Student: The target is SH3 domain-binding glutamic acid-rich-like protein: MSAEIQVYISGSSGSQEIKKKQQRIIMILDGIKCNYSQVDISSDSDAKDKMREIVGDPHALPPQICRGDSYCGNYEAFDEAVESETLKEFLGI

The starting binder is: SDEELIKKAKEKLKEFIEKLKELINAIKAGASEEKIKEIIQQAVGIELKLYPIYKQLRKIGDYKLAKEIQDAADILEDLFKYVKANQ

Predicted structure:
Amino acid sequence: MSAEIQVYISGSSGSQEIKKKQQRIIMILDGIKCNYSQVDISSDSDAKDKMREIVGDPHALPPQICRGDSYCGNYEAFDEAVESETLKEFLGI
Amino acid sequence: SDEELIKKAKEKLKEFIEKLKELINAIKAGASEEKIKEIIQQAVGIELKLYPIYKQLRKIGDYKLAKEIQDAADILEDLFKYVKANQ
Repeated sequence: MSAEIQVYISGSSGSQEIKKKQQRIIMILDGIKCNYSQVDISSDSDAKDKMREIVGDPHALPPQICRGDSYCGNYEAFDEAVESETLKEFLGI
Repeated sequence: SDEELIKKAKEKLKEFIEKLKELINAIKAGASEEKIKEIIQQAVGIELKLYPIYKQLRKIGDYKLAKEIQDAADILEDLFKYVKANQ
């Protein structure tokens, strides 16, 4: 059984900063042909709780990047991985 | 050297801009979703090579060229958003 990359997002966020971060993650993952799914927490409290459990922070906000039940990191960690050319290691792929 | 970095940056940026033009032309021509996705993937690949160069340019104080790279990257994001909205 292989783990899948999951990007937790909010489809209803009022924050343009959050929306832009989410779009950039998705564009890059599409661009490198990464197999991933989006998990929208905006109307799914179970998904939100699971995201926060994986992150280990009851106040965590999207976007968050996970591999199965393991935490990869937030947007800032993702962006650092892009800058350092360590994106595969960041994603565990 | 700084001069070699700047030359490399300009060459890679030119390659990126040419790919952006290719993407725009494909969209205008009504190319298939598969073809447009392929061009976007190629453009992202070039952008990922530019990102460390962009960082180095800011470190040496060449903010004008770094801004040109950022502006081109912003165009790709806008095109990606447009393509996704029209699928």

All structures and effects on binding here are computed predictions, plausible but unmeasured.

What does L to V at position 48, in the binder's second helix, do?

Tutor: It is predicted to weaken binding greatly. L48 only grazes target I32 and V82, yet with valine the binder has no reliable placement. Such light contacts don't explain the loss.

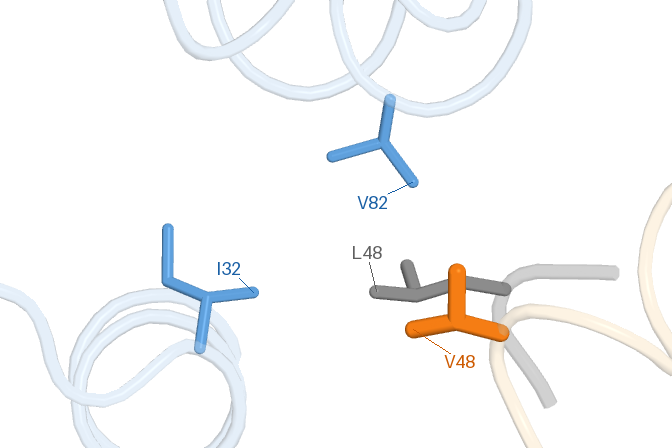
L to V at position 48 near target I32 and V82, with the old side chain gray, the new one orange and target residues blue. Here and below, any dashes link polar atoms that lie close in one sampled model; some don't hold up in repeat predictions, and the text doesn't count them.

Student: What about L to R at position 76 with E to Q at position 77, in the third helix?

Tutor: Predicted binding is far weaker. In the starting design, still the reference, both residues touch target M27, and E77 forms salt bridges with target K20 and R24. The variant's placement is uncertain, and neither substitution can be blamed alone.

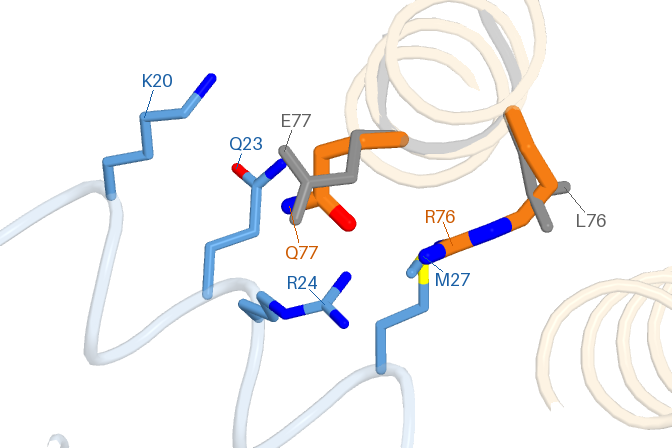
L to R at position 76 and E to Q at position 77, overlaid on the reference pose with target K20, Q23, R24 and M27.

Student: And F to R at position 80, further along that helix?

Tutor: This step is predicted to weaken binding. F80 rests against target Q23, I26 and M27, while arginine yields no dependable pose. A charge probably suits that largely nonpolar patch poorly.

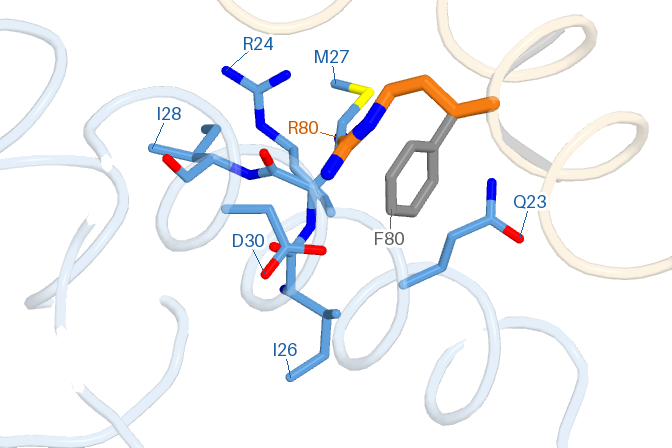
F to R at position 80, overlaid on the reference pose near target Q23, I26, M27 and D30.

Student: How does E to R at position 47, in the second helix, fare?

Tutor: Binding is expected to weaken sharply. E47 forms a salt bridge with target R24, so reversing its charge plausibly brings repulsion, though there is no trustworthy pose to inspect.

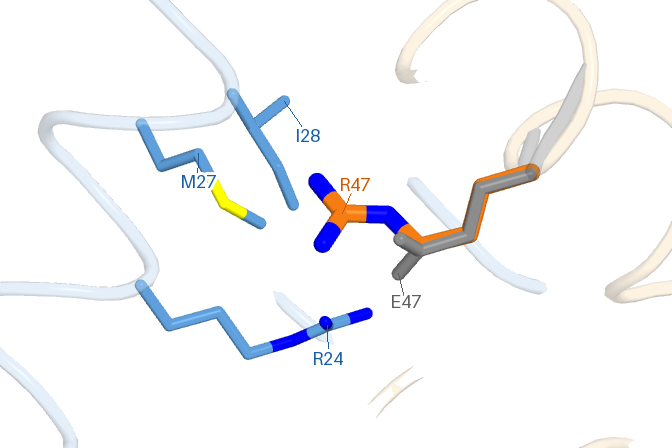
E to R at position 47, overlaid on the reference pose with target R24, M27 and I28.

Student: What of E to T at position 77 with K to R at position 84, both in the third helix?

Tutor: Together they are predicted to weaken binding. In the reference, E77 pairs with target K20 and R24, and K84 with target D30. The variant cannot be placed with confidence, and the two effects cannot be separated.

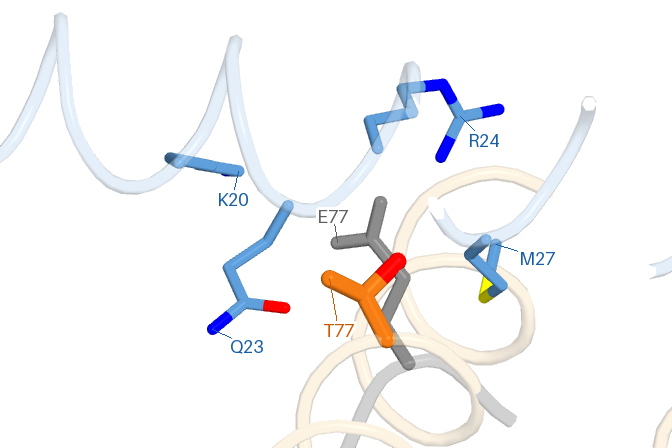
E to T at position 77, with target K20, Q23, R24 and M27.

Student: And E to L at position 77 with K to A at position 81, in the same helix?

Tutor: This pair is predicted to strengthen binding greatly, and it becomes the reference. Position 77 gives up its salt bridges, and leucine lies against target Q23, R24 and M27. Position 81 only brushes target Q23 either way. Nonpolar packing may be worth more here than charge pairing, but the credit belongs to the substitutions jointly.

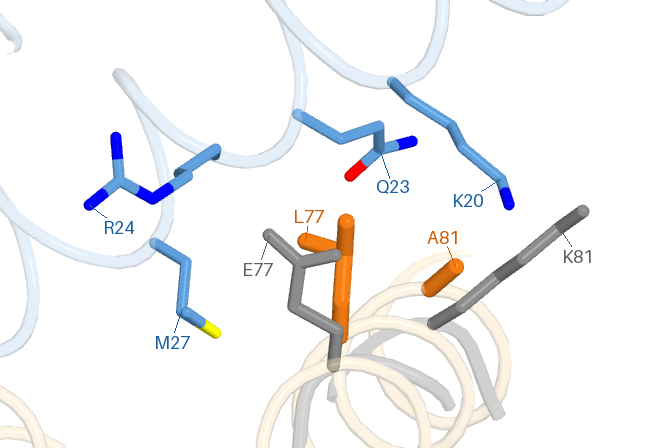
E to L at position 77 and K to A at position 81, with target K20, Q23, R24 and M27.

Student: What does K to H at position 49, in the second helix, do?

Tutor: Predicted binding is essentially unchanged. Neither residue keeps a consistent contact with the target, and K49 stays.

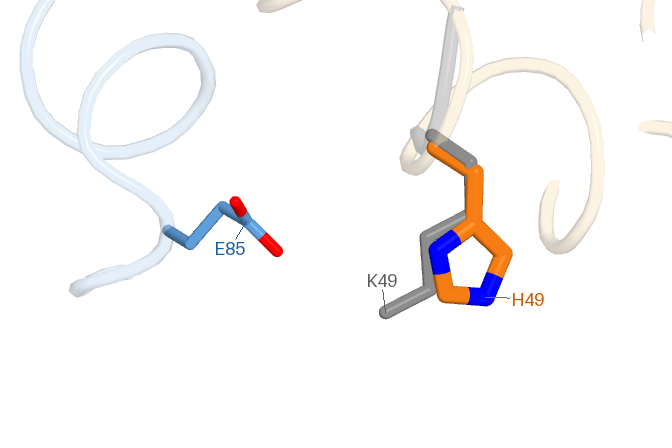
K to H at position 49, with target E85.

Student: How about L to V at position 77?

Tutor: That is predicted to weaken binding. Valine keeps target R24 and M27 but exchanges Q23 for K20. Binder Y51 and K55 also change partners, suggesting that the shorter side chain shifts the fit.

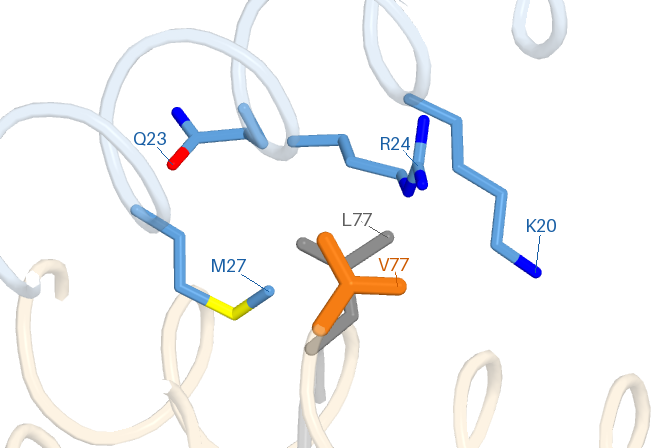
L to V at position 77, with target K20, Q23, R24 and M27.

Student: And L to I at position 77?

Tutor: Modelled binding weakens again, so L77 stays. Isoleucine touches target R24 and M27 but loses Q23. Like valine, it branches next to the backbone, which may suit this helical site less well than leucine's shape.

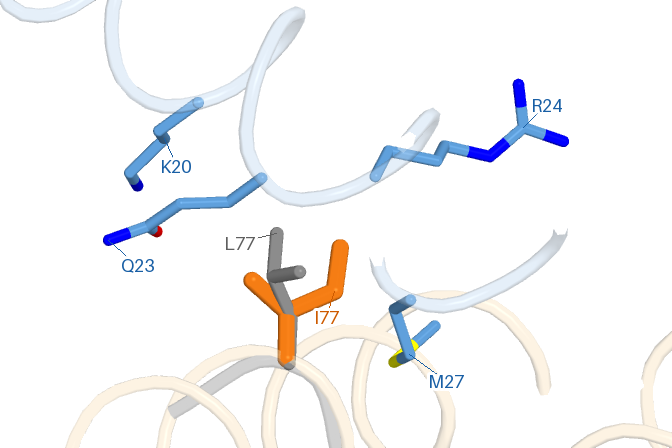
L to I at position 77, with target K20, Q23, R24 and M27.

Student: What happens with V to I at position 44, in the second helix?

Tutor: The prediction is weaker binding. V44 nestles against target M27, I28 and G31. Isoleucine loses I28, and binder Q41 loses its packing against target G31. The extra carbon may fit poorly where the helices approach closely.

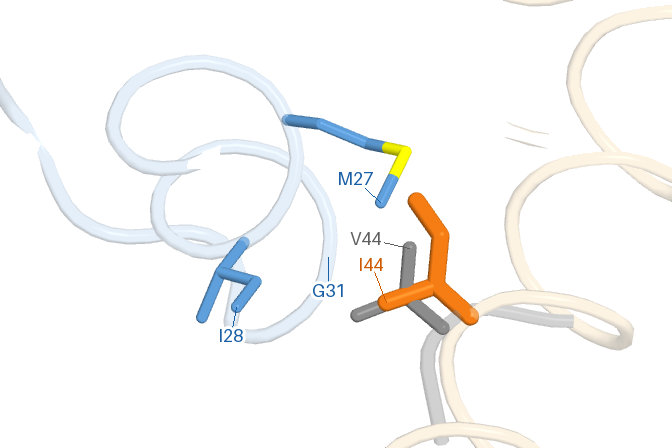
V to I at position 44, with target M27, I28 and G31.

Student: And Y to K at position 54, further along that helix?

Tutor: This step is predicted to strengthen binding, and K54 joins the reference. Tyrosine has no lasting target contact, whereas lysine forms a salt bridge with target E83. A positive charge likely complements this acidic stretch. Binder Y51 also moves from target D79 to R24.

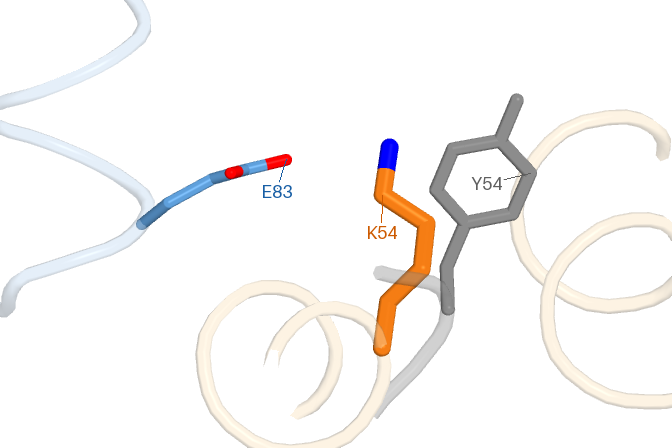
Y to K at position 54, with target E83.

Student: What about Y to M at position 51, one turn earlier?

Tutor: Binding is predicted to strengthen, so M51 is carried forward. Methionine keeps the packing against target V82 and E83 but drops tyrosine's contacts with target R24. Binder E47 regains its salt bridge with that arginine, and binder L48 settles against target V82. A slimmer, flexible side chain may let its neighbours fit better.

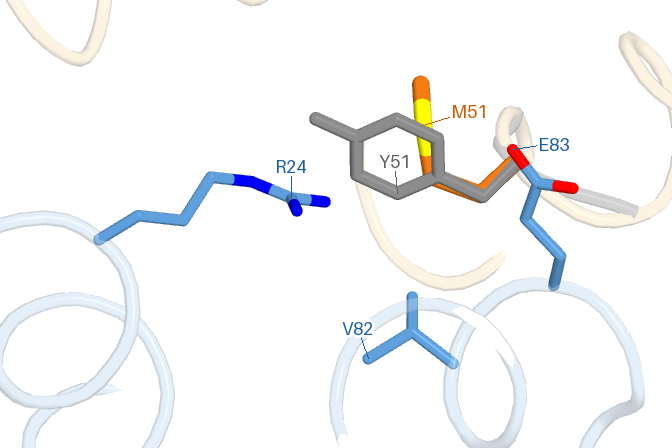
Y to M at position 51, with target R24, V82 and E83.

Student: How does F to V at position 80 compare?

Tutor: Predicted binding stays about level, and the reference keeps F80. Valine holds target M27 but loses I26, and binder Q41 loses its hydrogen bond to target D30. New salt bridges, from binder D78 to target K20 and binder K84 to target D30, may compensate.

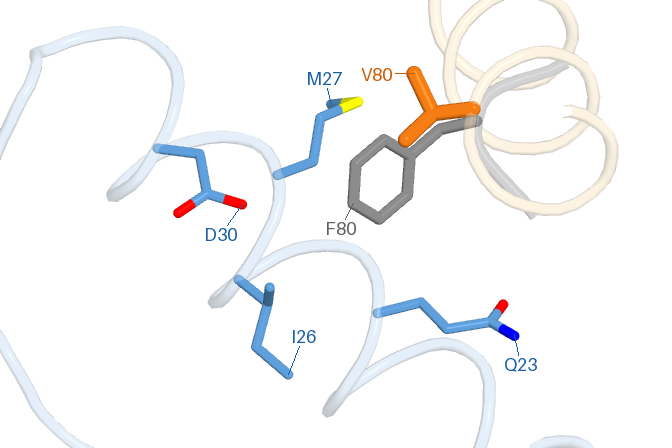
F to V at position 80, with target Q23, I26, M27 and D30.

Student: And L to F at position 76?

Tutor: It makes little difference to expected binding, so L76 remains. Both side chains lean on target M27, which seems to accept either nonpolar shape.

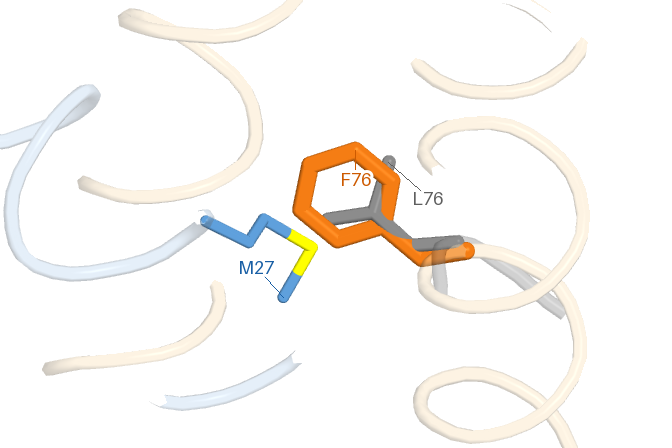
L to F at position 76, with target M27.

Student: What does V to N at position 44 do?

Tutor: It is predicted to weaken binding. Asparagine gains a hydrogen bond to the backbone of target M27 but loses I28 and G31, and binder Q41 and L48 shed contacts too. Taken with isoleucine, this suggests a site that favors a compact nonpolar residue.

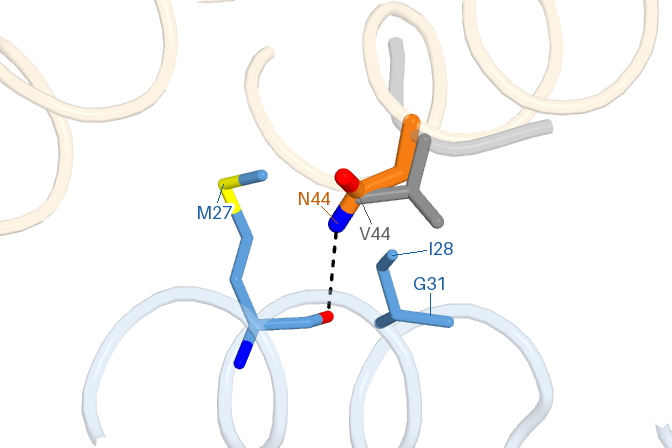
V to N at position 44, with target M27, I28 and G31.

Student: What about V to W at position 44 with L to K at position 76?

Tutor: Modelled binding weakens severely. Both original residues pack against target M27, and the variant has no convincing placement. Bulk at 44, charge at 76 or both could be responsible.

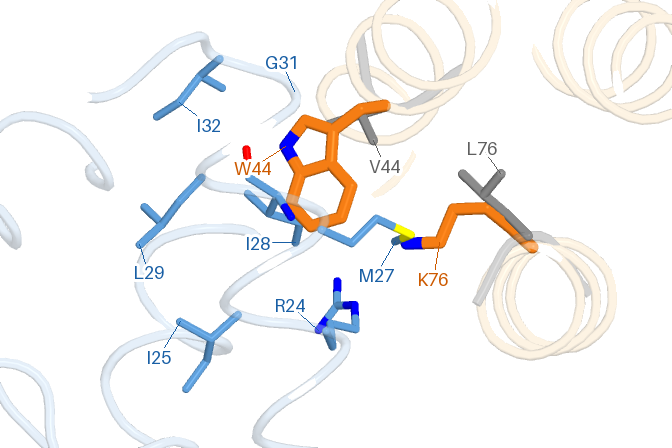
V to W at position 44 and L to K at position 76, overlaid on the reference pose near target M27, I28, G31 and I32.

Student: And E to D at position 47?

Tutor: Binding is predicted to hold steady, and E47 stays. The shorter aspartate still pairs with target R24, and binder K84 gains a salt bridge with target D30. Given the arginine result, charge appears to matter more than length.

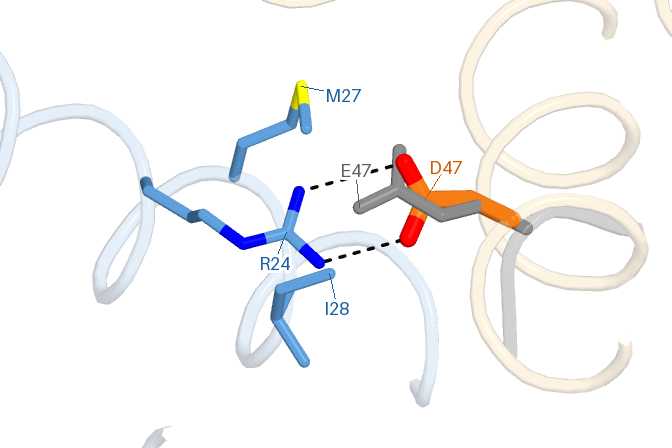
E to D at position 47, with target R24, M27 and I28.

Student: How does K to H at position 54 fare?

Tutor: No real change in binding is predicted, so K54 stays. Histidine replaces the salt bridge to target E83 with a hydrogen bond, which apparently serves about as well.

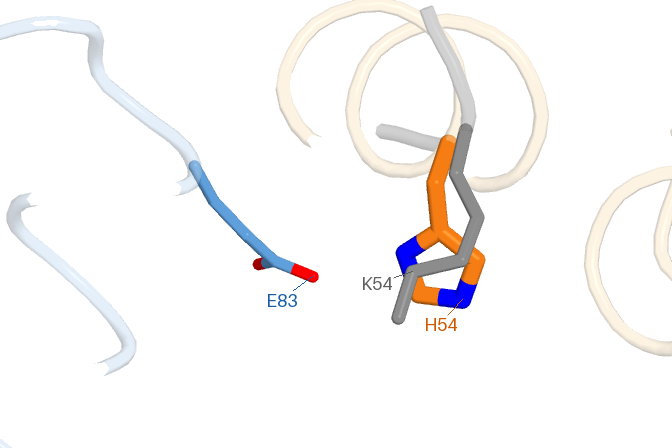
K to H at position 54, with target E83.

Student: Which design ranks best overall?

Tutor: The one carrying M51, K54, L77 and A81, which has a confidently modelled interface and is predicted to bind far more strongly than the start: SDEELIKKAKEKLKEFIEKLKELINAIKAGASEEKIKEIIQQAVGIELKLMPIKKQLRKIGDYKLAKEIQDAADILLDLFAYVKANQ

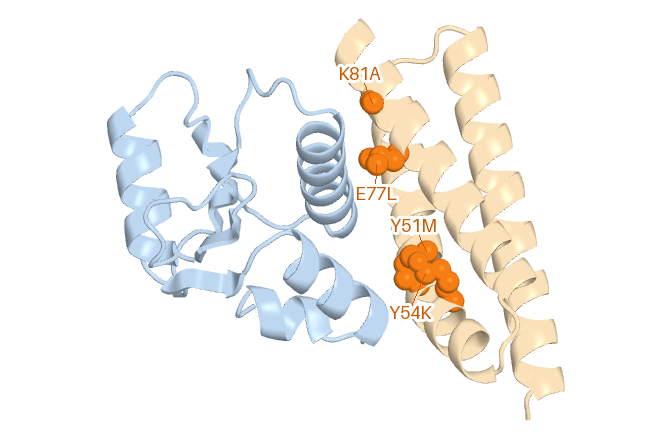
The whole final complex, with the target pale blue, the binder pale orange and side chains that differ from the start as orange spheres.

Student: What does this target want from a binder?

Tutor: The predictions favor nonpolar packing around target M27 and I28. On the binder, that means compact valine at 44, leucine at 48 and 77, leucine or phenylalanine at 76, and phenylalanine or valine at 80. Methionine is preferred to tyrosine at 51, against target V82 and E83.

Around that core, they favor an acid at binder position 47 for target R24, and lysine or histidine at 54 for target E83. Binder Q41, P52 and K55 also make contacts, though no step varies them.

They argue against arginine at 47 or 80, valine at 48, isoleucine or asparagine at 44, and side chains that branch next to the backbone at 77.